# Mutations in a minibinder against Trm-112

## Starting design

The starting design was a 66-residue minibinder that lay with its second and third helices against protein Trm-112 from Ascomycota. All structures and binding outcomes described here were computed, not measured.

Target sequence: MKVLTVNFLTCAVRGCRVSQSSSSLHFRDAELEKLELDFNPTFVRNILPRLDWDRLRATAQELGFPTISDTKPEGDGINETNLQDLHRLLLETEVVEGKLCCANCGHEYEIKDGIANFLLPSHLV

Starting sequence: SLVREFERVISDIKIIKKNHPEMKYFIDDVLKNFTWQYERVKSEEQLAALLGILLKIYAFLIAKSQ

Structure prediction before any mutation:
Amino acid sequence: MKVLTVNFLTCAVRGCRVSQSSSSLHFRDAELEKLELDFNPTFVRNILPRLDWDRLRATAQELGFPTISDTKPEGDGINETNLQDLHRLLLETEVVEGKLCCANCGHEYEIKDGIANFLLPSHLV
Amino acid sequence: SLVREFERVISDIKIIKKNHPEMKYFIDDVLKNFTWQYERVKSEEQLAALLGILLKIYAFLIAKSQ
Repeated sequence: MKVLTVNFLTCAVRGCRVSQSSSSLHFRDAELEKLELDFNPTFVRNILPRLDWDRLRATAQELGFPTISDTKPEGDGINETNLQDLHRLLLETEVVEGKLCCANCGHEYEIKDGIANFLLPSHLV
Repeated sequence: SLVREFERVISDIKIIKKNHPEMKYFIDDVLKNFTWQYERVKSEEQLAALLGILLKIYAFLIAKSQ
């Protein structure tokens, strides 16, 4: 599971799905795999305004990355260095084992072999 | 049907990948995770929950920034 993908995930539990409140997922006990992938600065530049930056900052902390800026780079603040740093975090960082925990209901989703299991028991769907 | 809708969304995501090859690493991760779940779905309630998450990602993929 790539860090970028998790930035767009929300809790699948019925109470969280029907809520108007955001139900963010947070990593625990994460085991990471670093990949080397082709860098596309145009993609990273296009995705940047669409990221939930507060979630990305929380994710970076959860995974033991250096603290990222509390402000998203914009306009002239965007440079090759911060685009490369985002590429490494978002696309080249995979969580292969661990848990995703819902901040709202506390449900834990197991991650195994880079796949988070979103299939819920009947009382939670 | 939920099956037809889920498969239509997956098909559309594959078309988006073809038309936007710069998204290939992200879309491949989404397809890997959601096809794994879909193959193991045991109820309509599970499929509905899974589709709800997929639709949020799909909305992101079809959104345009100008």

On binder helix 2, F26 rested against target L4, T5 and F8, while N33 and Q37 hydrogen-bonded to the backbone of the target loop around A116. Helix 3 ran from E45, beside target V125, to F60, against target F8, I47 and R50. Each candidate was made from, and compared with, the incumbent, the best design up to that point.

## D29G

With D29G applied, binding was predicted to persist about unchanged. On helix 2, the aspartate had touched target M1 and hydrogen-bonded to target T5 and the K2 backbone, whereas glycine made no stable contact. Relief of repulsion from nearby target E94 may have offset the loss. The starting design remained the incumbent.

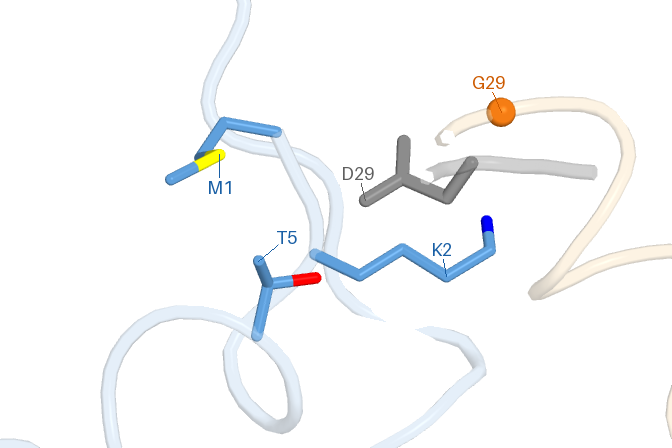
D29G with target M1, K2 and T5, showing the old side chain in gray, the new in orange and target residues in blue. The close-ups each come from a single predicted structure, whose polar contacts are dashed; only those that persist from model to model count as bonds in the text.

## L50K

The L50K variant's predicted affinity increased. Leucine on helix 3 had only grazed target F118, whereas lysine lay against it, plausibly through its long aliphatic stem. Binder F34 and I53 also gained contact with target L9, although other contacts lapsed, so the benefit may not have been purely local. L50K was carried forward.

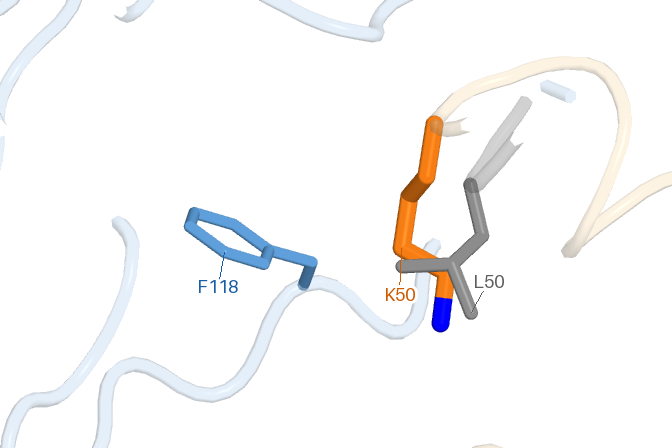
L50K beside target F118.

## W36S

Modelled binding, given W36S, stayed level. Tryptophan on helix 2 had covered target I115 and N117, and serine reached only I115. The large ring therefore seemed to contribute little, and the incumbent stood.

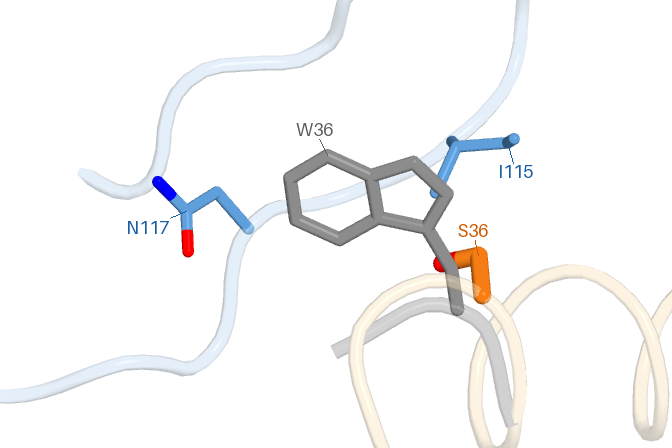
W36S with target I115 and N117.

## K64E

K64E roughly matched the incumbent in predicted binding and was not adopted. Near the end of helix 3, glutamate kept lysine's contact with target N46 and added a hydrogen bond to it. Such a bond may gain little where water competes for both partners.

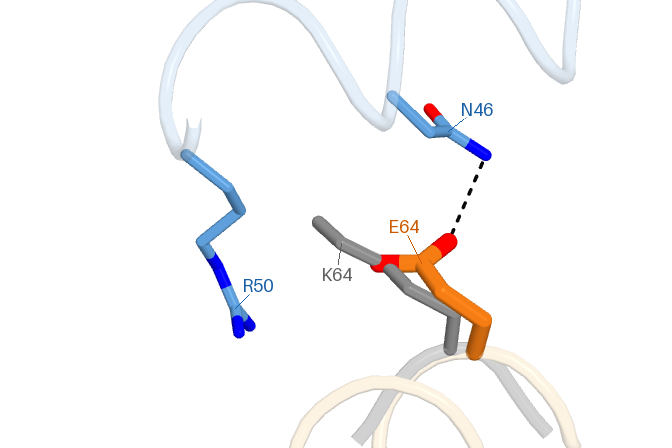
K64E with target N46 and R50.

## D29M and K56Q

D29M with K56Q yielded a binder expected to grip the target far less firmly, and was rejected. The pair removed the aspartate that bonded to target K2 and T5 and a helix 3 lysine that skimmed target F8 and T10. The complex could not be modelled reliably, so no new contacts could explain the loss, and neither mutation could be blamed alone.

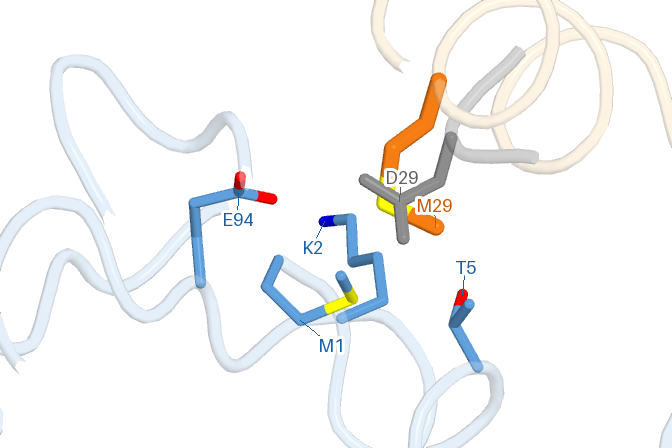
D29M with target M1, K2, T5 and E94.

## I53L and F60V

When I53L and F60V were applied to helix 3, binding was predicted to strengthen. Leucine kept isoleucine's contact with target L9 and exchanged target T10 for A12 and F118. Valine retained target F8 and R50 but lost phenylalanine's reach to N46 and I47. Hydrophobic fit may have improved, though neither mutation was tested alone. Both were carried forward.

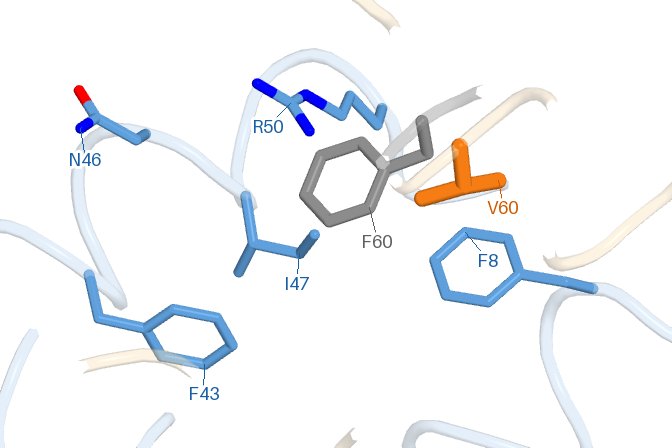
F60V with target F8, F43, N46, I47 and R50.

## K32E

The K32E variant's computed affinity was maintained. Reversing this helix 2 charge broke a salt bridge with target E94 but preserved contact with target I115, suggesting that the bridge mattered little. The incumbent kept its lysine.

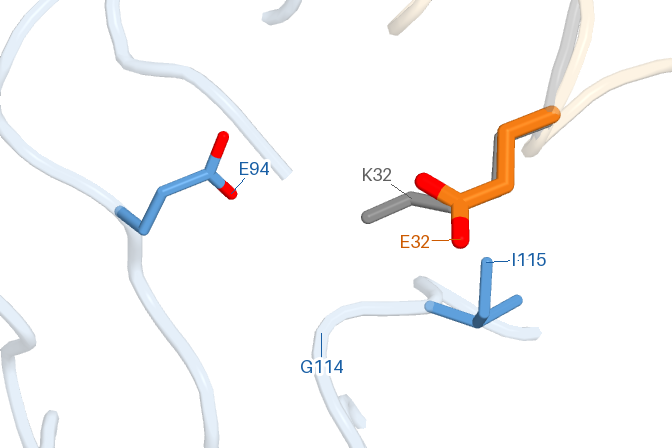
K32E with target E94, G114 and I115.

## Y25D

Predicted binding held level with Y25D, which was not retained. Tyrosine on helix 2 had lain against target L37 and D38 and hydrogen-bonded to the D38 backbone. Aspartate touched only L37, so the interactions with D38 appeared dispensable.

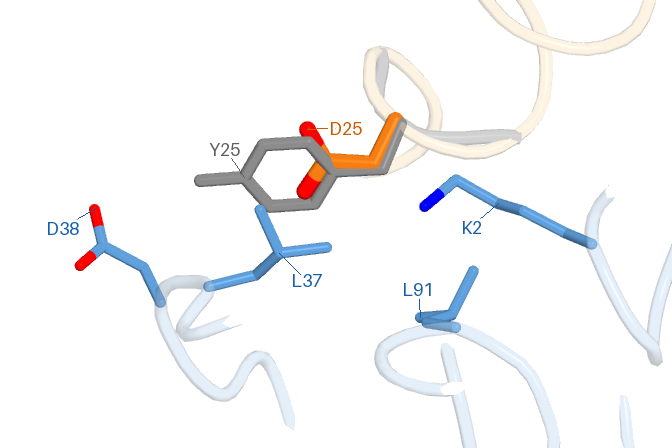
Y25D with target K2, L37, D38 and L91.

## A49P and K64L

The candidate carrying A49P and K64L was predicted to match the incumbent and did not replace it. Proline kept alanine's contact with target R17 and added L120 and V125. Leucine met target N46, I47 and R50, where lysine had only brushed R50. Helix 2, however, lost contacts with target I115 and L119, which may have cancelled these helix 3 gains.

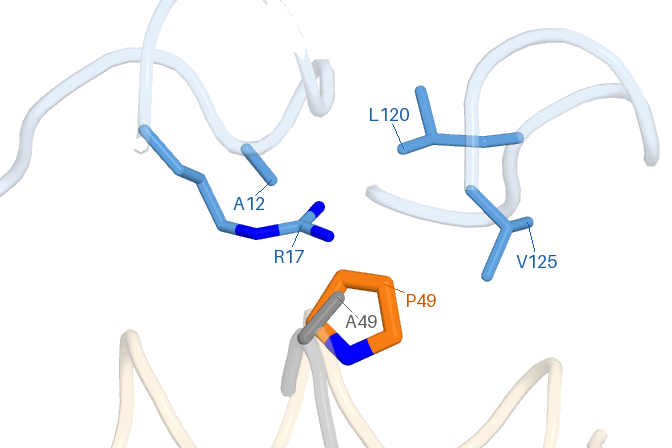
A49P with target A12, R17, L120 and V125.

## K32R

K32R gave a binder expected to hold the target about as firmly as the incumbent, which stayed in place. Arginine remained against target I115 and traded the salt bridge with target E94 for a hydrogen bond to the D113 backbone. Again, the bridge seemed unnecessary.

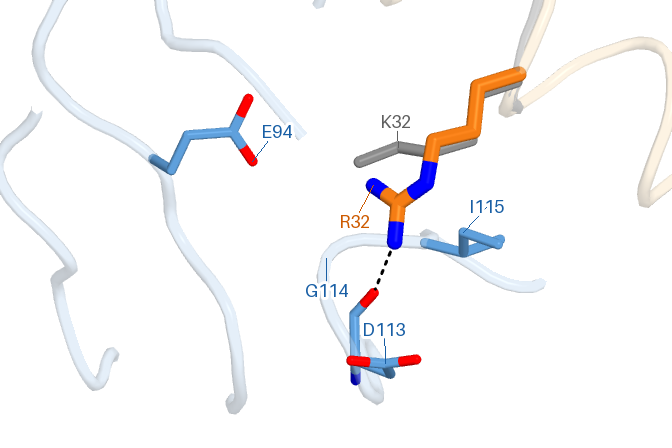
K32R with target E94, D113, G114 and I115.

## K50L

When K50L restored the original leucine, predicted binding was essentially unchanged. Lysine had touched target F118 and L119 and hydrogen-bonded to the F118 backbone, while leucine made no lasting contact. These contacts did not explain the tie, but lysine's earlier advantage may have depended on the residues then at binder positions 53 and 60. K50 was kept.

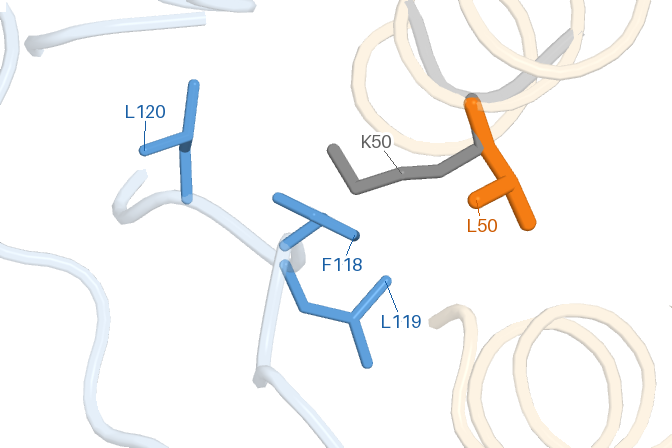
K50L with target F118, L119 and L120.

## K64L

The K64L variant's modelled affinity increased, and it became the incumbent. Leucine replaced a glancing contact with target R50 by packing against target N46, I47 and R50. Covering this helical patch with a nonpolar side chain apparently outweighed losses elsewhere, including the hydrogen bond from binder V60's backbone to target R50. By comparison, A49P had probably masked this benefit earlier, perhaps by straining helix 3.

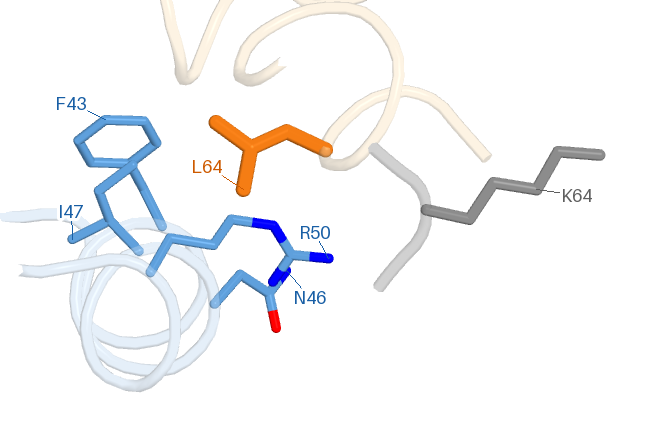
K64L with target F43, N46, I47 and R50, the old binder superimposed on the new pose.

## E45F and L53F

Given E45F and L53F, predicted binding dropped sharply, and the pair was discarded. Binder position 45 lost its contact with target V125, and position 53 kept target A12 and F118 but lost L9. Binder Q46 released target L119 and L120, which other binder residues took up. The added bulk may have shifted helix 3, although the two mutations' effects could not be separated.

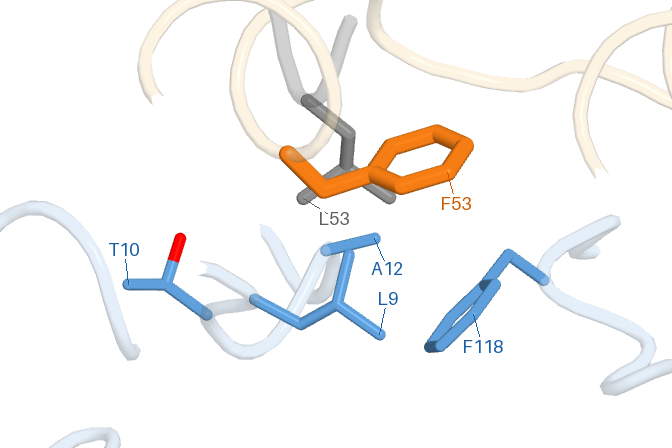
L53F with target L9, T10, A12 and F118.

## N33F and A63Q

N33F with A63Q roughly equalled the incumbent in computed binding and was not kept. On helix 2, phenylalanine gave up asparagine's hydrogen bond to the target A116 backbone but reached target L9 and F118. On helix 3, glutamine hydrogen-bonded to target R50, which alanine had scarcely met. Gains and losses may have balanced, as binder L53 also left target L9.

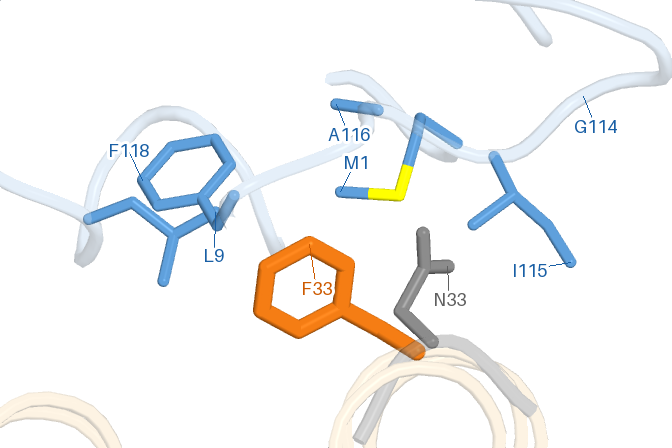
N33F with target M1, L9, G114, I115, A116 and F118.

## A63T

A63T produced a binder predicted to grip less firmly, so alanine stayed. Threonine made fuller contact with target R50, but binder N33 lost target I115, and binder W36 and R40 lost target L119. Its β-branched side chain, less suited to a helix than alanine or glutamine, may have altered how the binder sat.

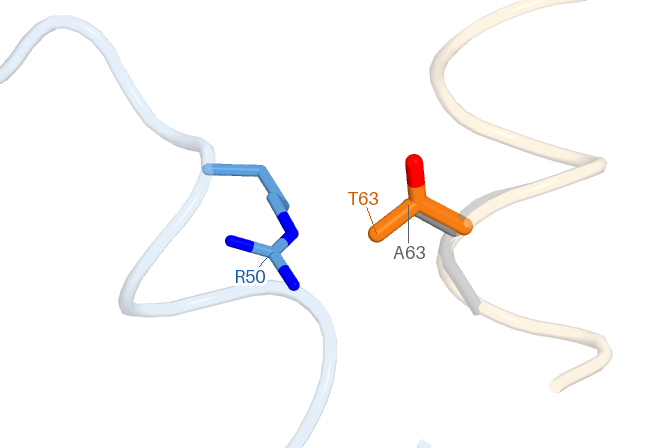
A63T beside target R50.

## Q37N

With Q37N applied, binding was expected to remain about the same, and the incumbent stood. The shorter amide on helix 2 preserved glutamine's hydrogen bonds to the backbone of target A116 and F118, as well as its packing against F118, which probably explained the tolerance.

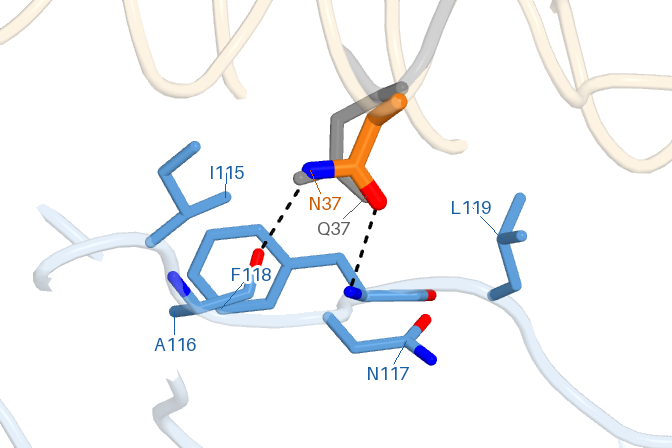
Q37N with target I115, A116, N117, F118 and L119.

## The design carrying L50K, I53L, F60V and K64L

The best design overall combined L50K, I53L, F60V and K64L, all on helix 3. Its predicted binding was far better than that of the start, and its interface was modelled with confidence.

Final sequence: SLVREFERVISDIKIIKKNHPEMKYFIDDVLKNFTWQYERVKSEEQLAAKLGLLLKIYAVLIALSQ

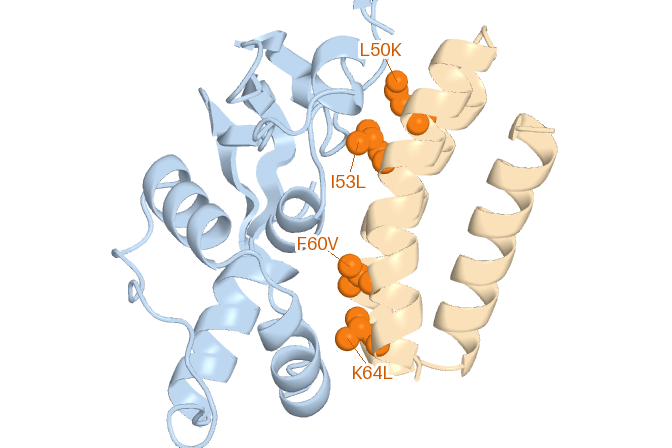
The whole final complex, with the target pale blue, the binder pale orange and side chains differing from the start as orange spheres.

The predictions favored moderately sized aliphatic side chains along binder helix 3: L53 against target L9, A12 and F118, V60 against target F8, and L64 against target N46, I47 and R50. L64 helped on its own, whereas L53 and V60 were supported only as a pair. Binder K50, beside target F118, helped initially but was later interchangeable with leucine.

On helix 2, the favored design kept the aromatic F26, never varied, against target L4, T5, F8 and F43, and amides at positions 33 and 37 against the target loop backbone. Either amide length served at 37, and phenylalanine was tolerated at 33 alongside A63Q. Binder positions 25, 29, 32 and 36 accepted the single mutations tried, and an added hydrogen bond did not by itself ensure a gain. The predictions argued against threonine at 63 and, more strongly, against paired phenylalanines at 45 and 53 or D29M combined with K56Q.